# Tetratricopeptide Repeat Protein and a Nanobody: Questions on Binder Variants

The target is a tetratricopeptide repeat protein, possibly a single domain of it, and the binder is a nanobody.

Target sequence: MDLLEEYRRANFTFESGDPLGASRMLEPIVEAEPGNAAVRLLLARAYFNSAQLNRAEEQLRTLIERDPSDHYAHHVLGRTLERAGRFSEALPHLRLAAAMHRHNDYDEAVRRAEAWVGKNGGRTEYAAEQSGPEQSGPEQSGPE

Starting nanobody sequence: EVQLVESGGGLVQAGGSLRLSCVASGINIGSSILAWYRQPPGNERDWVATINGDILIYADSVKGRFTVSRDNAKNTLYLQMNSLEPEDTATYYCWDLNNNIWGQGTLVTVSS

Structures and outcomes alike are computed: a structure prediction model's confidence in the interface stands in for the effect of each change, and nothing here is measured. Residues are numbered sequentially along each chain.

## I55F

Q: I55 sits in CDR2 of the starting nanobody, which is the first incumbent. Is I55F expected to be affinity-enhancing or affinity-reducing?

A: Expected to be neither; the variant ranks about level with the incumbent, which stays as it was. I55 rests against the target's P68. F55 keeps that contact and adds one with the target's E65, while the binder's L97 also gains contact with R95. A plausible reading is that either apolar side chain suits the proline, and that the extra contacts add little.

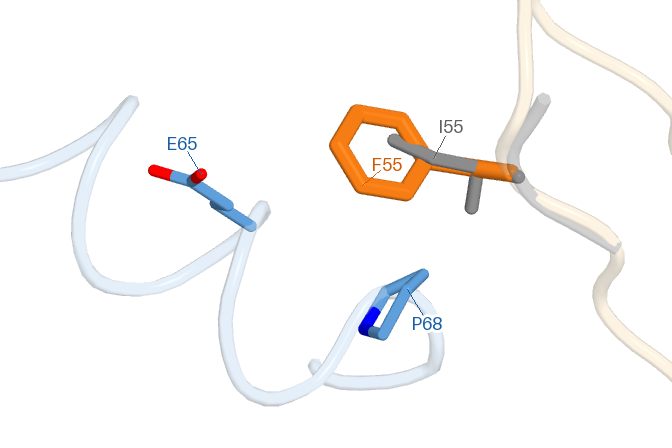
Close-up of I55F, with the old side chain in gray, the new one in orange and the target's E65 and P68 in blue. Only one of the repeated predictions is pictured each time, with dashes for its possible hydrogen bonds; a bond that most other predictions lack is treated as absent in the text.

## S32N

Q: S32 lies in CDR1. Characterise the binding outcome of S32N.

A: Improved binding, by prediction, and by a plain margin. N32 is carried forward in the new incumbent. Neither the old serine nor the new asparagine holds a steady contact with the target. The differences appear in CDR3, where L97 now also touches the target's R95 and N98 now touches P92. Any benefit is therefore probably indirect, and the contacts don't show how residue 32 brings it about.

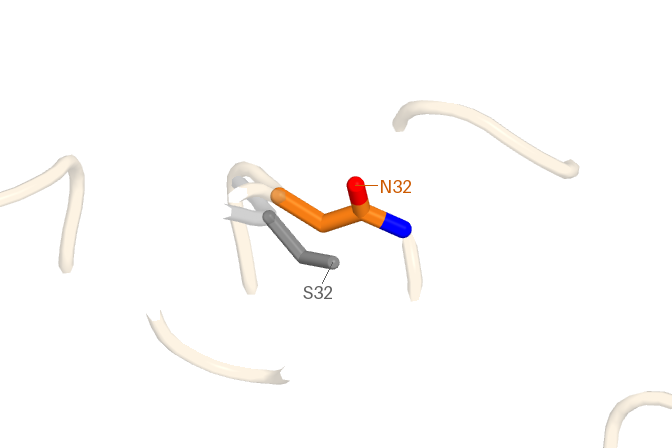
Close-up of S32N; no target residue is close enough to be drawn.

## W95Y/L97N/N99D

Q: All three mutations fall in CDR3. True or false: with W95Y/L97N/N99D, the binder no longer binds the target as well as the incumbent.

A: True; it is predicted to bind far less well, and the incumbent stands. There, W95 lies against the target's R95 and A99. L97 contacts P92, R95 and L96, and its backbone hydrogen-bonds to R95. N99 makes only a marginal contact with R95. In the variant, none of the three new residues can be placed with confidence. L97N swaps an apolar side chain for a polar one, which may suit this surface poorly, but the three effects cannot be separated.

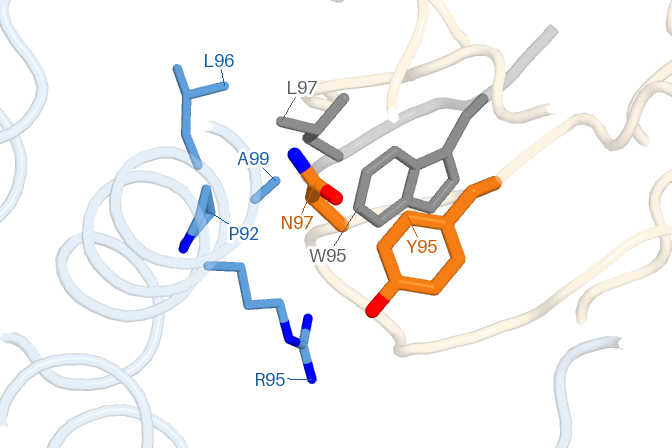
Close-up of W95Y and L97N, with the target's P92, R95, L96 and A99.

## N99S

Q: N99, in CDR3, is now changed on its own. Is N99S expected to be affinity-enhancing or affinity-reducing?

A: Expected to be reducing, and by a large margin; the incumbent keeps N99. Yet the contacts look much alike: asparagine and serine each just graze the target's R95. Serine is shorter and lacks the amide group, but nothing at the interface explains so large a predicted drop.

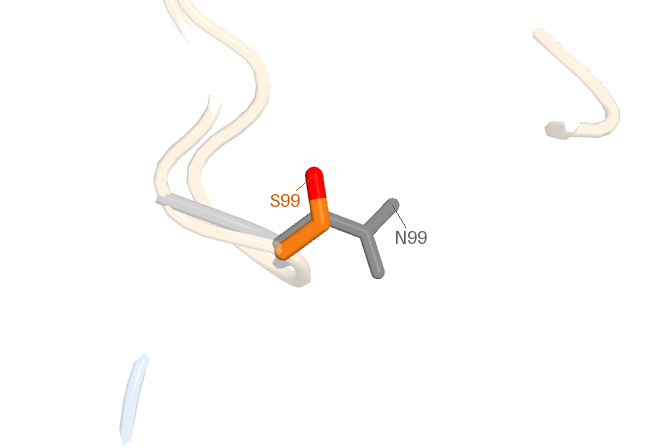
Close-up of N99S; no target residue is close enough to be drawn.

## I33V/I57L/L97V

Q: This variant trades one aliphatic side chain for another at three places: I33 in CDR1, I57 in CDR2 and L97 in CDR3. Characterise its binding outcome.

A: Impaired binding, with a large predicted loss, so the incumbent is unchanged. Before, I33 meets the target's P92, I57 meets P68 and S69, and L97 covers P92, R95 and L96. Afterwards the model gives no trustworthy placement for any of the replacements. All three remain apolar, so greasiness alone is apparently not enough; small differences in size and branching may matter. Which mutation does the damage is unknown.

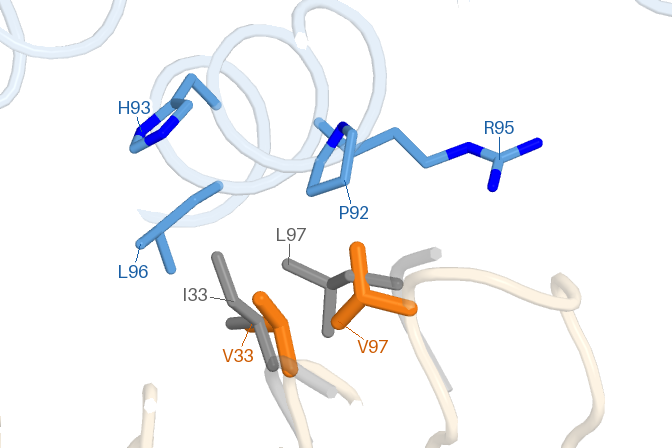
Close-up of I33V and L97V, with the target's P92, H93, R95 and L96.

## I57D

Q: I57 of CDR2 is now tested alone, with an acidic replacement. True or false: with I57D, the binder no longer binds the target as well as the incumbent.

A: True; the prediction is that it binds far less well, and I57 stays. The isoleucine sits against the target's P68 and S69. In the variant the nanobody takes up a different pose, in which D57 contacts R24, forms salt bridges with R24 and R55, and lies near E27, whose like charge is unfavorable. A charged side chain probably makes a poor substitute for an apolar one beside P68, and the new salt bridges don't rescue the prediction.

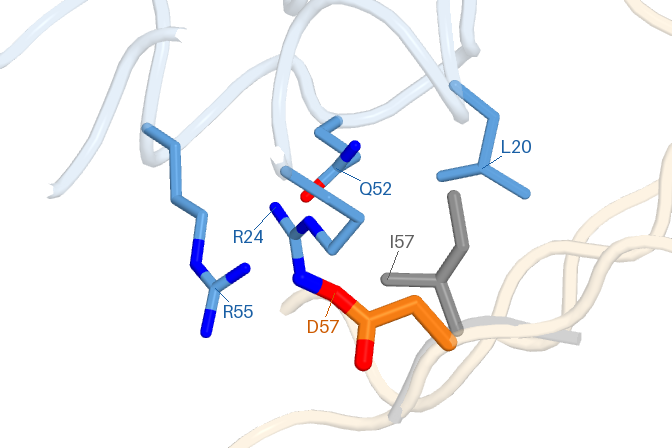
Close-up of I57D, the old binder laid onto the new pose, with the target's L20, R24, Q52 and R55.

## I33F/I57V/L97H

Q: The same three positions in CDR1, CDR2 and CDR3 receive different side chains. Is I33F/I57V/L97H expected to be affinity-enhancing or affinity-reducing?

A: Expected to be reducing, again by a large margin, so nothing is carried forward. The incumbent's contacts at stake are I33 with the target's P92, I57 with P68 and S69, and L97 with P92, R95 and L96. No replacement has a reliable position in the model. Histidine is more polar than leucine, which may count against it at 97, but the changes at 33 and 57 could be equally to blame.

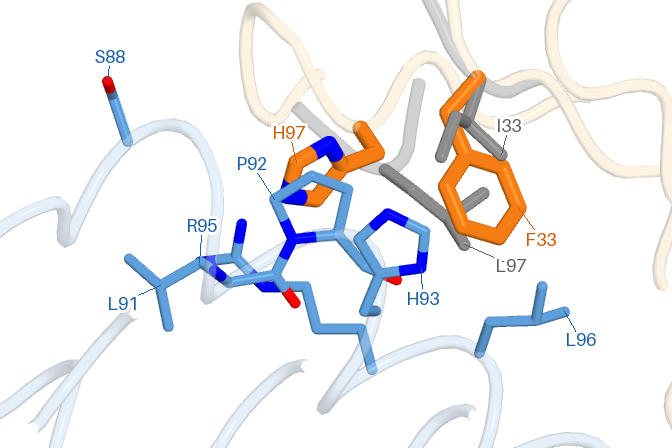
Close-up of I33F and L97H, the variant laid onto the earlier design's pose, with the target's S88, L91, P92, H93, R95 and L96.

## N52M/L56K/N99S

Q: N52 and L56 belong to CDR2, and N99 to CDR3. Characterise the binding outcome of N52M/L56K/N99S.

A: Improved binding, with a large predicted gain. M52, K56 and S99 all join N32 in the new incumbent. N52 only brushes the target's H93, whereas M52 settles against H74. Residue 56 has no steady target contact before or after, and S99 loses even the faint touch on R95 that N99 has. Methionine's long, apolar side chain probably helps it reach H74. Still, the gain belongs to the set: N99S alone, without the other two, is predicted to be harmful.

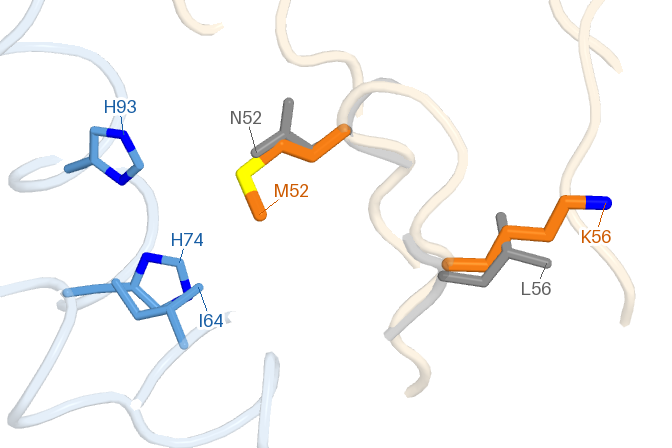
Close-up of N52M and L56K, with the target's I64, H74 and H93.

## M52L/W95S/N100D

Q: One mutation is in CDR2 and two are in CDR3. True or false: with M52L/W95S/N100D, the binder no longer binds the target as well as the incumbent.

A: True; it is predicted to bind less well, though the loss is not among the largest. The incumbent stays. L52 merely skims the target's H74, H93 and L96, where M52 had a firm contact with H74. S95 holds nothing steadily, while W95 covers R95 and A99. D100 keeps N100's contact with R95 but comes close to E114, and L97 loses its contact with R95. Replacing a large aromatic residue with small serine likely gives up contact surface, though the three contributions remain entangled.

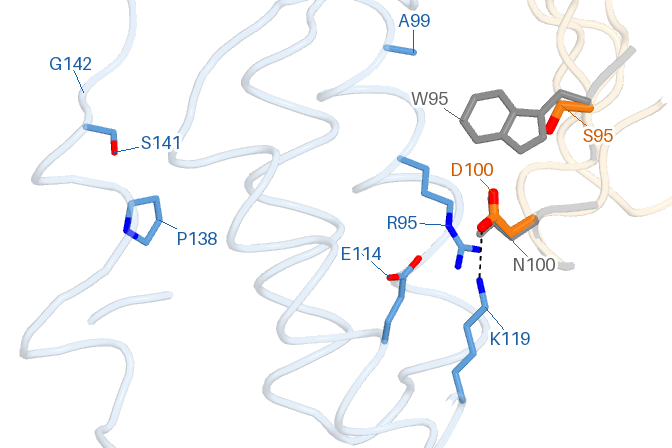
Close-up of W95S and N100D, with target residues including R95, A99, E114 and K119.

## N32Y/M52Q/D54S

Q: N32 is in CDR1; M52 and D54 are in CDR2. Is N32Y/M52Q/D54S expected to be affinity-enhancing or affinity-reducing?

A: Expected to be reducing, to a large degree, and the incumbent is kept. Of the three original residues, only M52 has a steady target contact, with H74. In the variant, Y32, Q52 and S54 all lack a dependable placement. Glutamine is more polar than methionine and may be less at home there, but the other two mutations could also contribute.

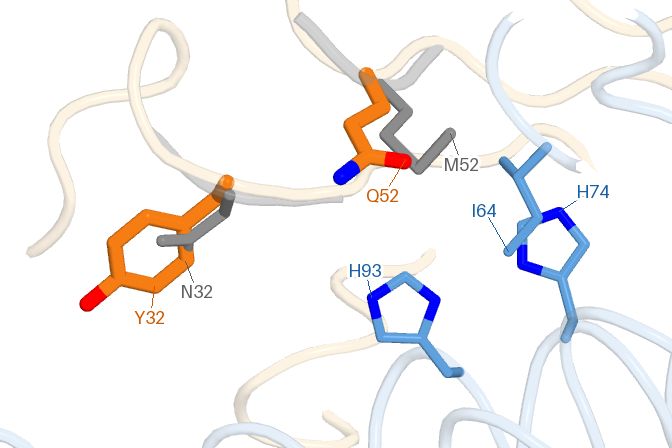
Close-up of N32Y and M52Q, with the target's I64, H74 and H93.

## L97Y

Q: L97 of CDR3 is changed alone. Characterise the binding outcome of L97Y.

A: Impaired binding, and the predicted loss is large; L97 remains. The leucine touches the target's P92, R95 and L96, and its backbone hydrogen-bonds to R95. With tyrosine the nanobody docks differently, and Y97 lies against A98 and V110 instead. Tyrosine is bulkier than leucine and carries a polar hydroxyl, so it may not fit where the leucine does. With no other mutation present, the predicted loss can be assigned to this one.

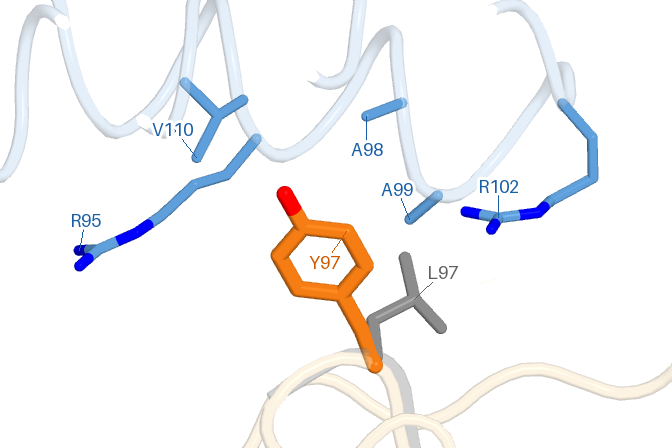
Close-up of L97Y, the old binder laid onto the new pose, with the target's R95, A98, A99, R102 and V110.

## N100Y

Q: N100, also in CDR3, is the only residue altered here. True or false: with N100Y, the binder no longer binds the target as well as the incumbent.

A: True; by prediction it binds far less well, and N100 is retained. The asparagine contacts the target's R95. The model cannot settle Y100 anywhere with confidence, so no replacement contact can be described. Tyrosine is much larger than asparagine, and crowding is a reasonable suspicion, not something the model shows.

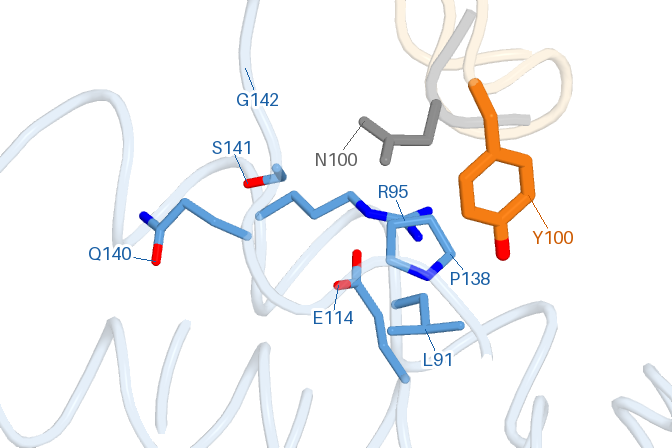
Close-up of N100Y, the variant laid onto the earlier design's pose, with target residues including L91, R95 and E114.

## I33L/W95M/L97I

Q: CDR1 contributes one mutation and CDR3 two, all to apolar side chains. Is I33L/W95M/L97I expected to be affinity-enhancing or affinity-reducing?

A: Expected to be reducing, strongly so; the incumbent holds. The pose shifts. L33 has only a slight touch on the target's P92, where I33 sits firmly, and M95 loses W95's contacts with R95 and A99. I97 keeps P92, R95 and the backbone hydrogen bond to R95, but not L96. Methionine lacks tryptophan's broad aromatic surface, a likely handicap at 95, although the blame cannot be divided.

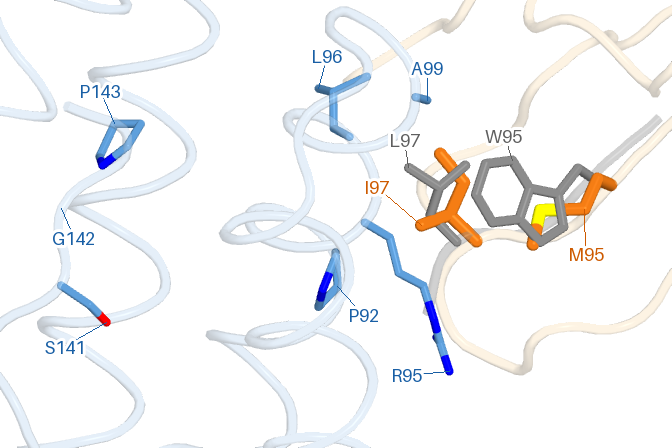
Close-up of W95M and L97I, with target residues including P92, R95, L96 and A99.

## I33R/T50S/W95Y

Q: The three sites are I33 in CDR1, T50 in CDR2 and W95 in CDR3. Characterise the binding outcome of I33R/T50S/W95Y.

A: Impaired binding, with another large predicted loss and no change of incumbent. I33 sits on the target's P92, T50 on L96, and W95 on R95 and A99. None of their replacements is confidently positioned. I33R brings a positive charge to a surface that includes the target's own R95, so repulsion may play a part, but no single mutation can be held responsible.

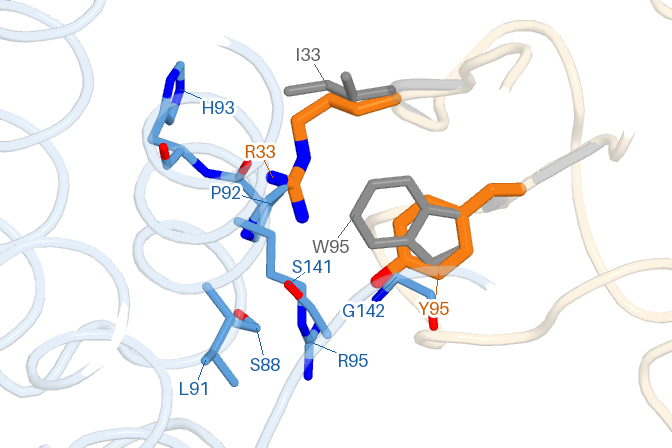
Close-up of I33R and W95Y, the variant laid onto the earlier design's pose, with target residues including S88, P92, H93 and R95.

## M52N

Q: This variant returns CDR2 position 52 to the starting asparagine while keeping N32, K56 and S99. True or false: with M52N, the binder no longer binds the target as well as the incumbent.

A: True; it is predicted to bind far less well, so M52 stays. The methionine's contact with the target's H74 disappears, N52 finds no steady partner, and the pose shifts. Asparagine is shorter and more polar, which probably explains the lost contact. The result also shows that, in the model, the incumbent's advantage depends on M52: K56 and S99 do not sustain it without the methionine.

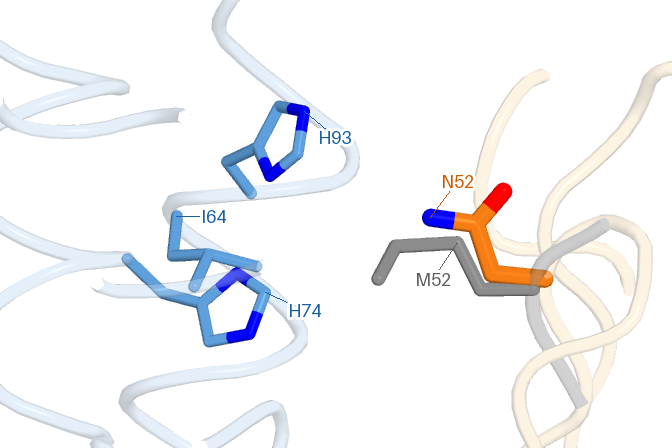
Close-up of M52N, with the target's I64, H74 and H93.

## I55L/L97F/N98W

Q: I55 is in CDR2, and L97 and N98 are neighbors in CDR3. Is I55L/L97F/N98W expected to be affinity-enhancing or affinity-reducing?

A: Expected to be reducing, by a wide margin; the incumbent is untouched. The binder adopts a different pose. L55 moves from the target's P68 to L96, and F97 meets M100 instead of P92, R95 and L96. W98 has no lasting contact, whereas N98 touches P92 and hydrogen-bonds to R95 through its backbone. Two bulky aromatic residues side by side may be too much for this part of CDR3, though the cause is not isolated.

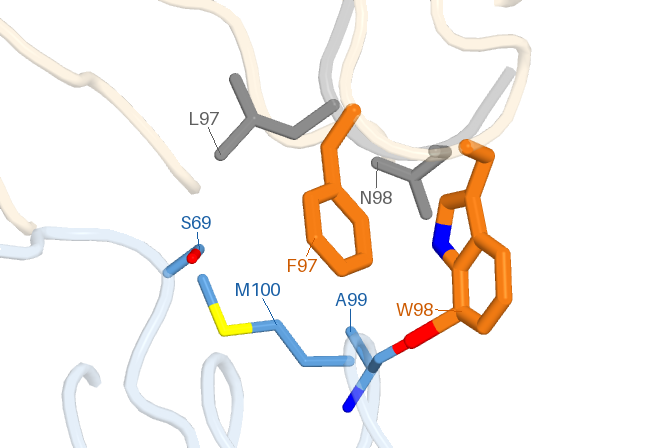
Close-up of L97F and N98W, the old binder laid onto the new pose, with the target's S69, A99 and M100.

## I57P/L97T/N98F

Q: One mutation is in CDR2 and two adjacent ones are in CDR3. Characterise the binding outcome of I57P/L97T/N98F.

A: Impaired binding, heavily so by prediction, and the incumbent remains. At risk are I57's contacts with the target's P68 and S69, L97's with P92, R95 and L96, and N98's with P92, plus the backbone hydrogen bonds from 97 and 98 to R95. The model places none of the new residues convincingly. Threonine is smaller and more polar than leucine, a probable disadvantage at 97, but the combination hides each share.

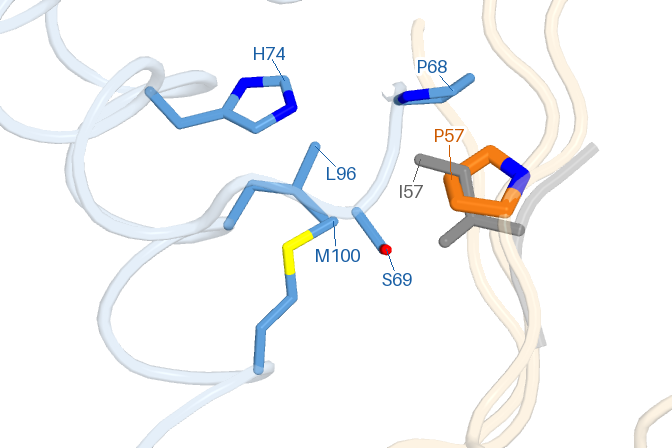
Close-up of I57P, with the target's P68, S69, H74, L96 and M100.

## I33T/I55P/N98D

Q: The mutations are spread over CDR1, CDR2 and CDR3. True or false: with I33T/I55P/N98D, the binder no longer binds the target as well as the incumbent.

A: True; the model expects it to bind far less well, and the incumbent stands. T33 loses the target's P92. P55 keeps P68, and D98 keeps P92 but not the backbone hydrogen bond to R95. The pose shifts, and M52 gains contacts with P68 and L96 that do not make up the difference. Threonine is more polar than isoleucine, which may weaken its hold on P92; the other two mutations could matter as much.

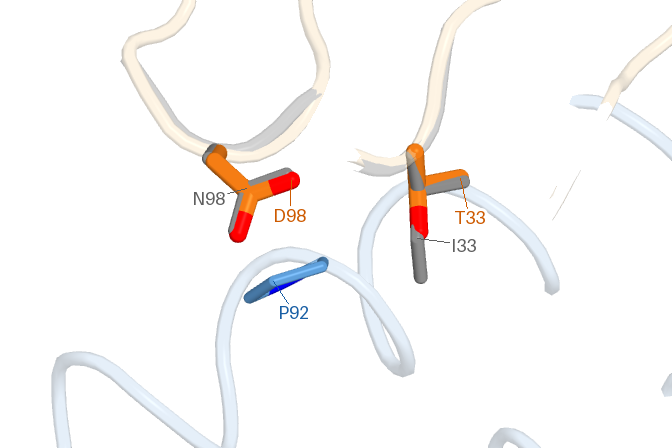
Close-up of I33T and N98D, the old binder laid onto the new pose, with the target's P92.

## The Overall Best

The best design overall is the incumbent carrying S32N/N52M/L56K/N99S. It is predicted to bind far better than the starting nanobody, with a confidently modelled interface.

Final nanobody sequence: EVQLVESGGGLVQAGGSLRLSCVASGINIGSNILAWYRQPPGNERDWVATIMGDIKIYADSVKGRFTVSRDNAKNTLYLQMNSLEPEDTATYYCWDLNSNIWGQGTLVTVSS

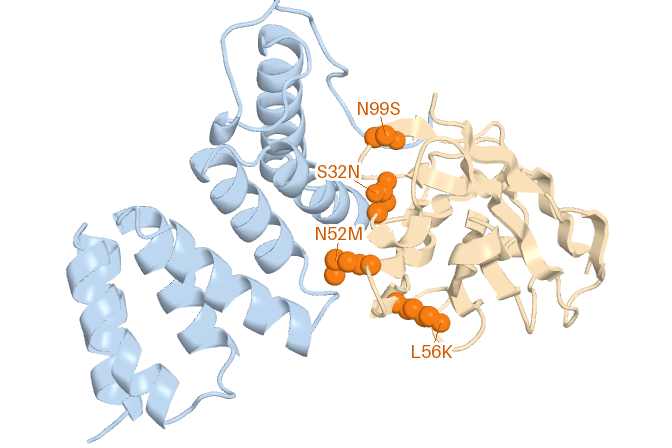
The whole final complex, with the target in pale blue, the binder in pale orange and the side chains that differ from the start as orange spheres.

## What This Target Wants from a Binder

The predictions favor an apolar surface that follows the target from P68 to M100, with CDR3 gathered around R95. L97 is central: every replacement tried there accompanies a large predicted loss, and L97Y does so alone. Keep leucine. Keep W95 for its broad contact with R95 and A99, and I33 for P92, though their replacements were only ever tested in company. N98 and N100 are also best left as asparagine; N100Y is harmful by itself, while the evidence at 98 comes only from combinations.

In CDR2, position 52 favors methionine, which reaches H74; asparagine there is clearly worse in the model. Position 57 favors isoleucine against P68 and S69, and an acid there is a poor choice. Position 55 is more forgiving, since phenylalanine does about as well as isoleucine. T50, touching L96, and the framework residues Y37 and W47, touching A99 and M100, complete the surface, but they are little tested or not tested at all.

Some lessons remain open. N32 helps without touching the target, K56 is never judged alone, and S99 looks harmful in one background yet belongs to the best design. The predictions advise against polar or charged replacements at the apolar contacts, oversized side chains at 97 and 100, and changing several contact residues at once.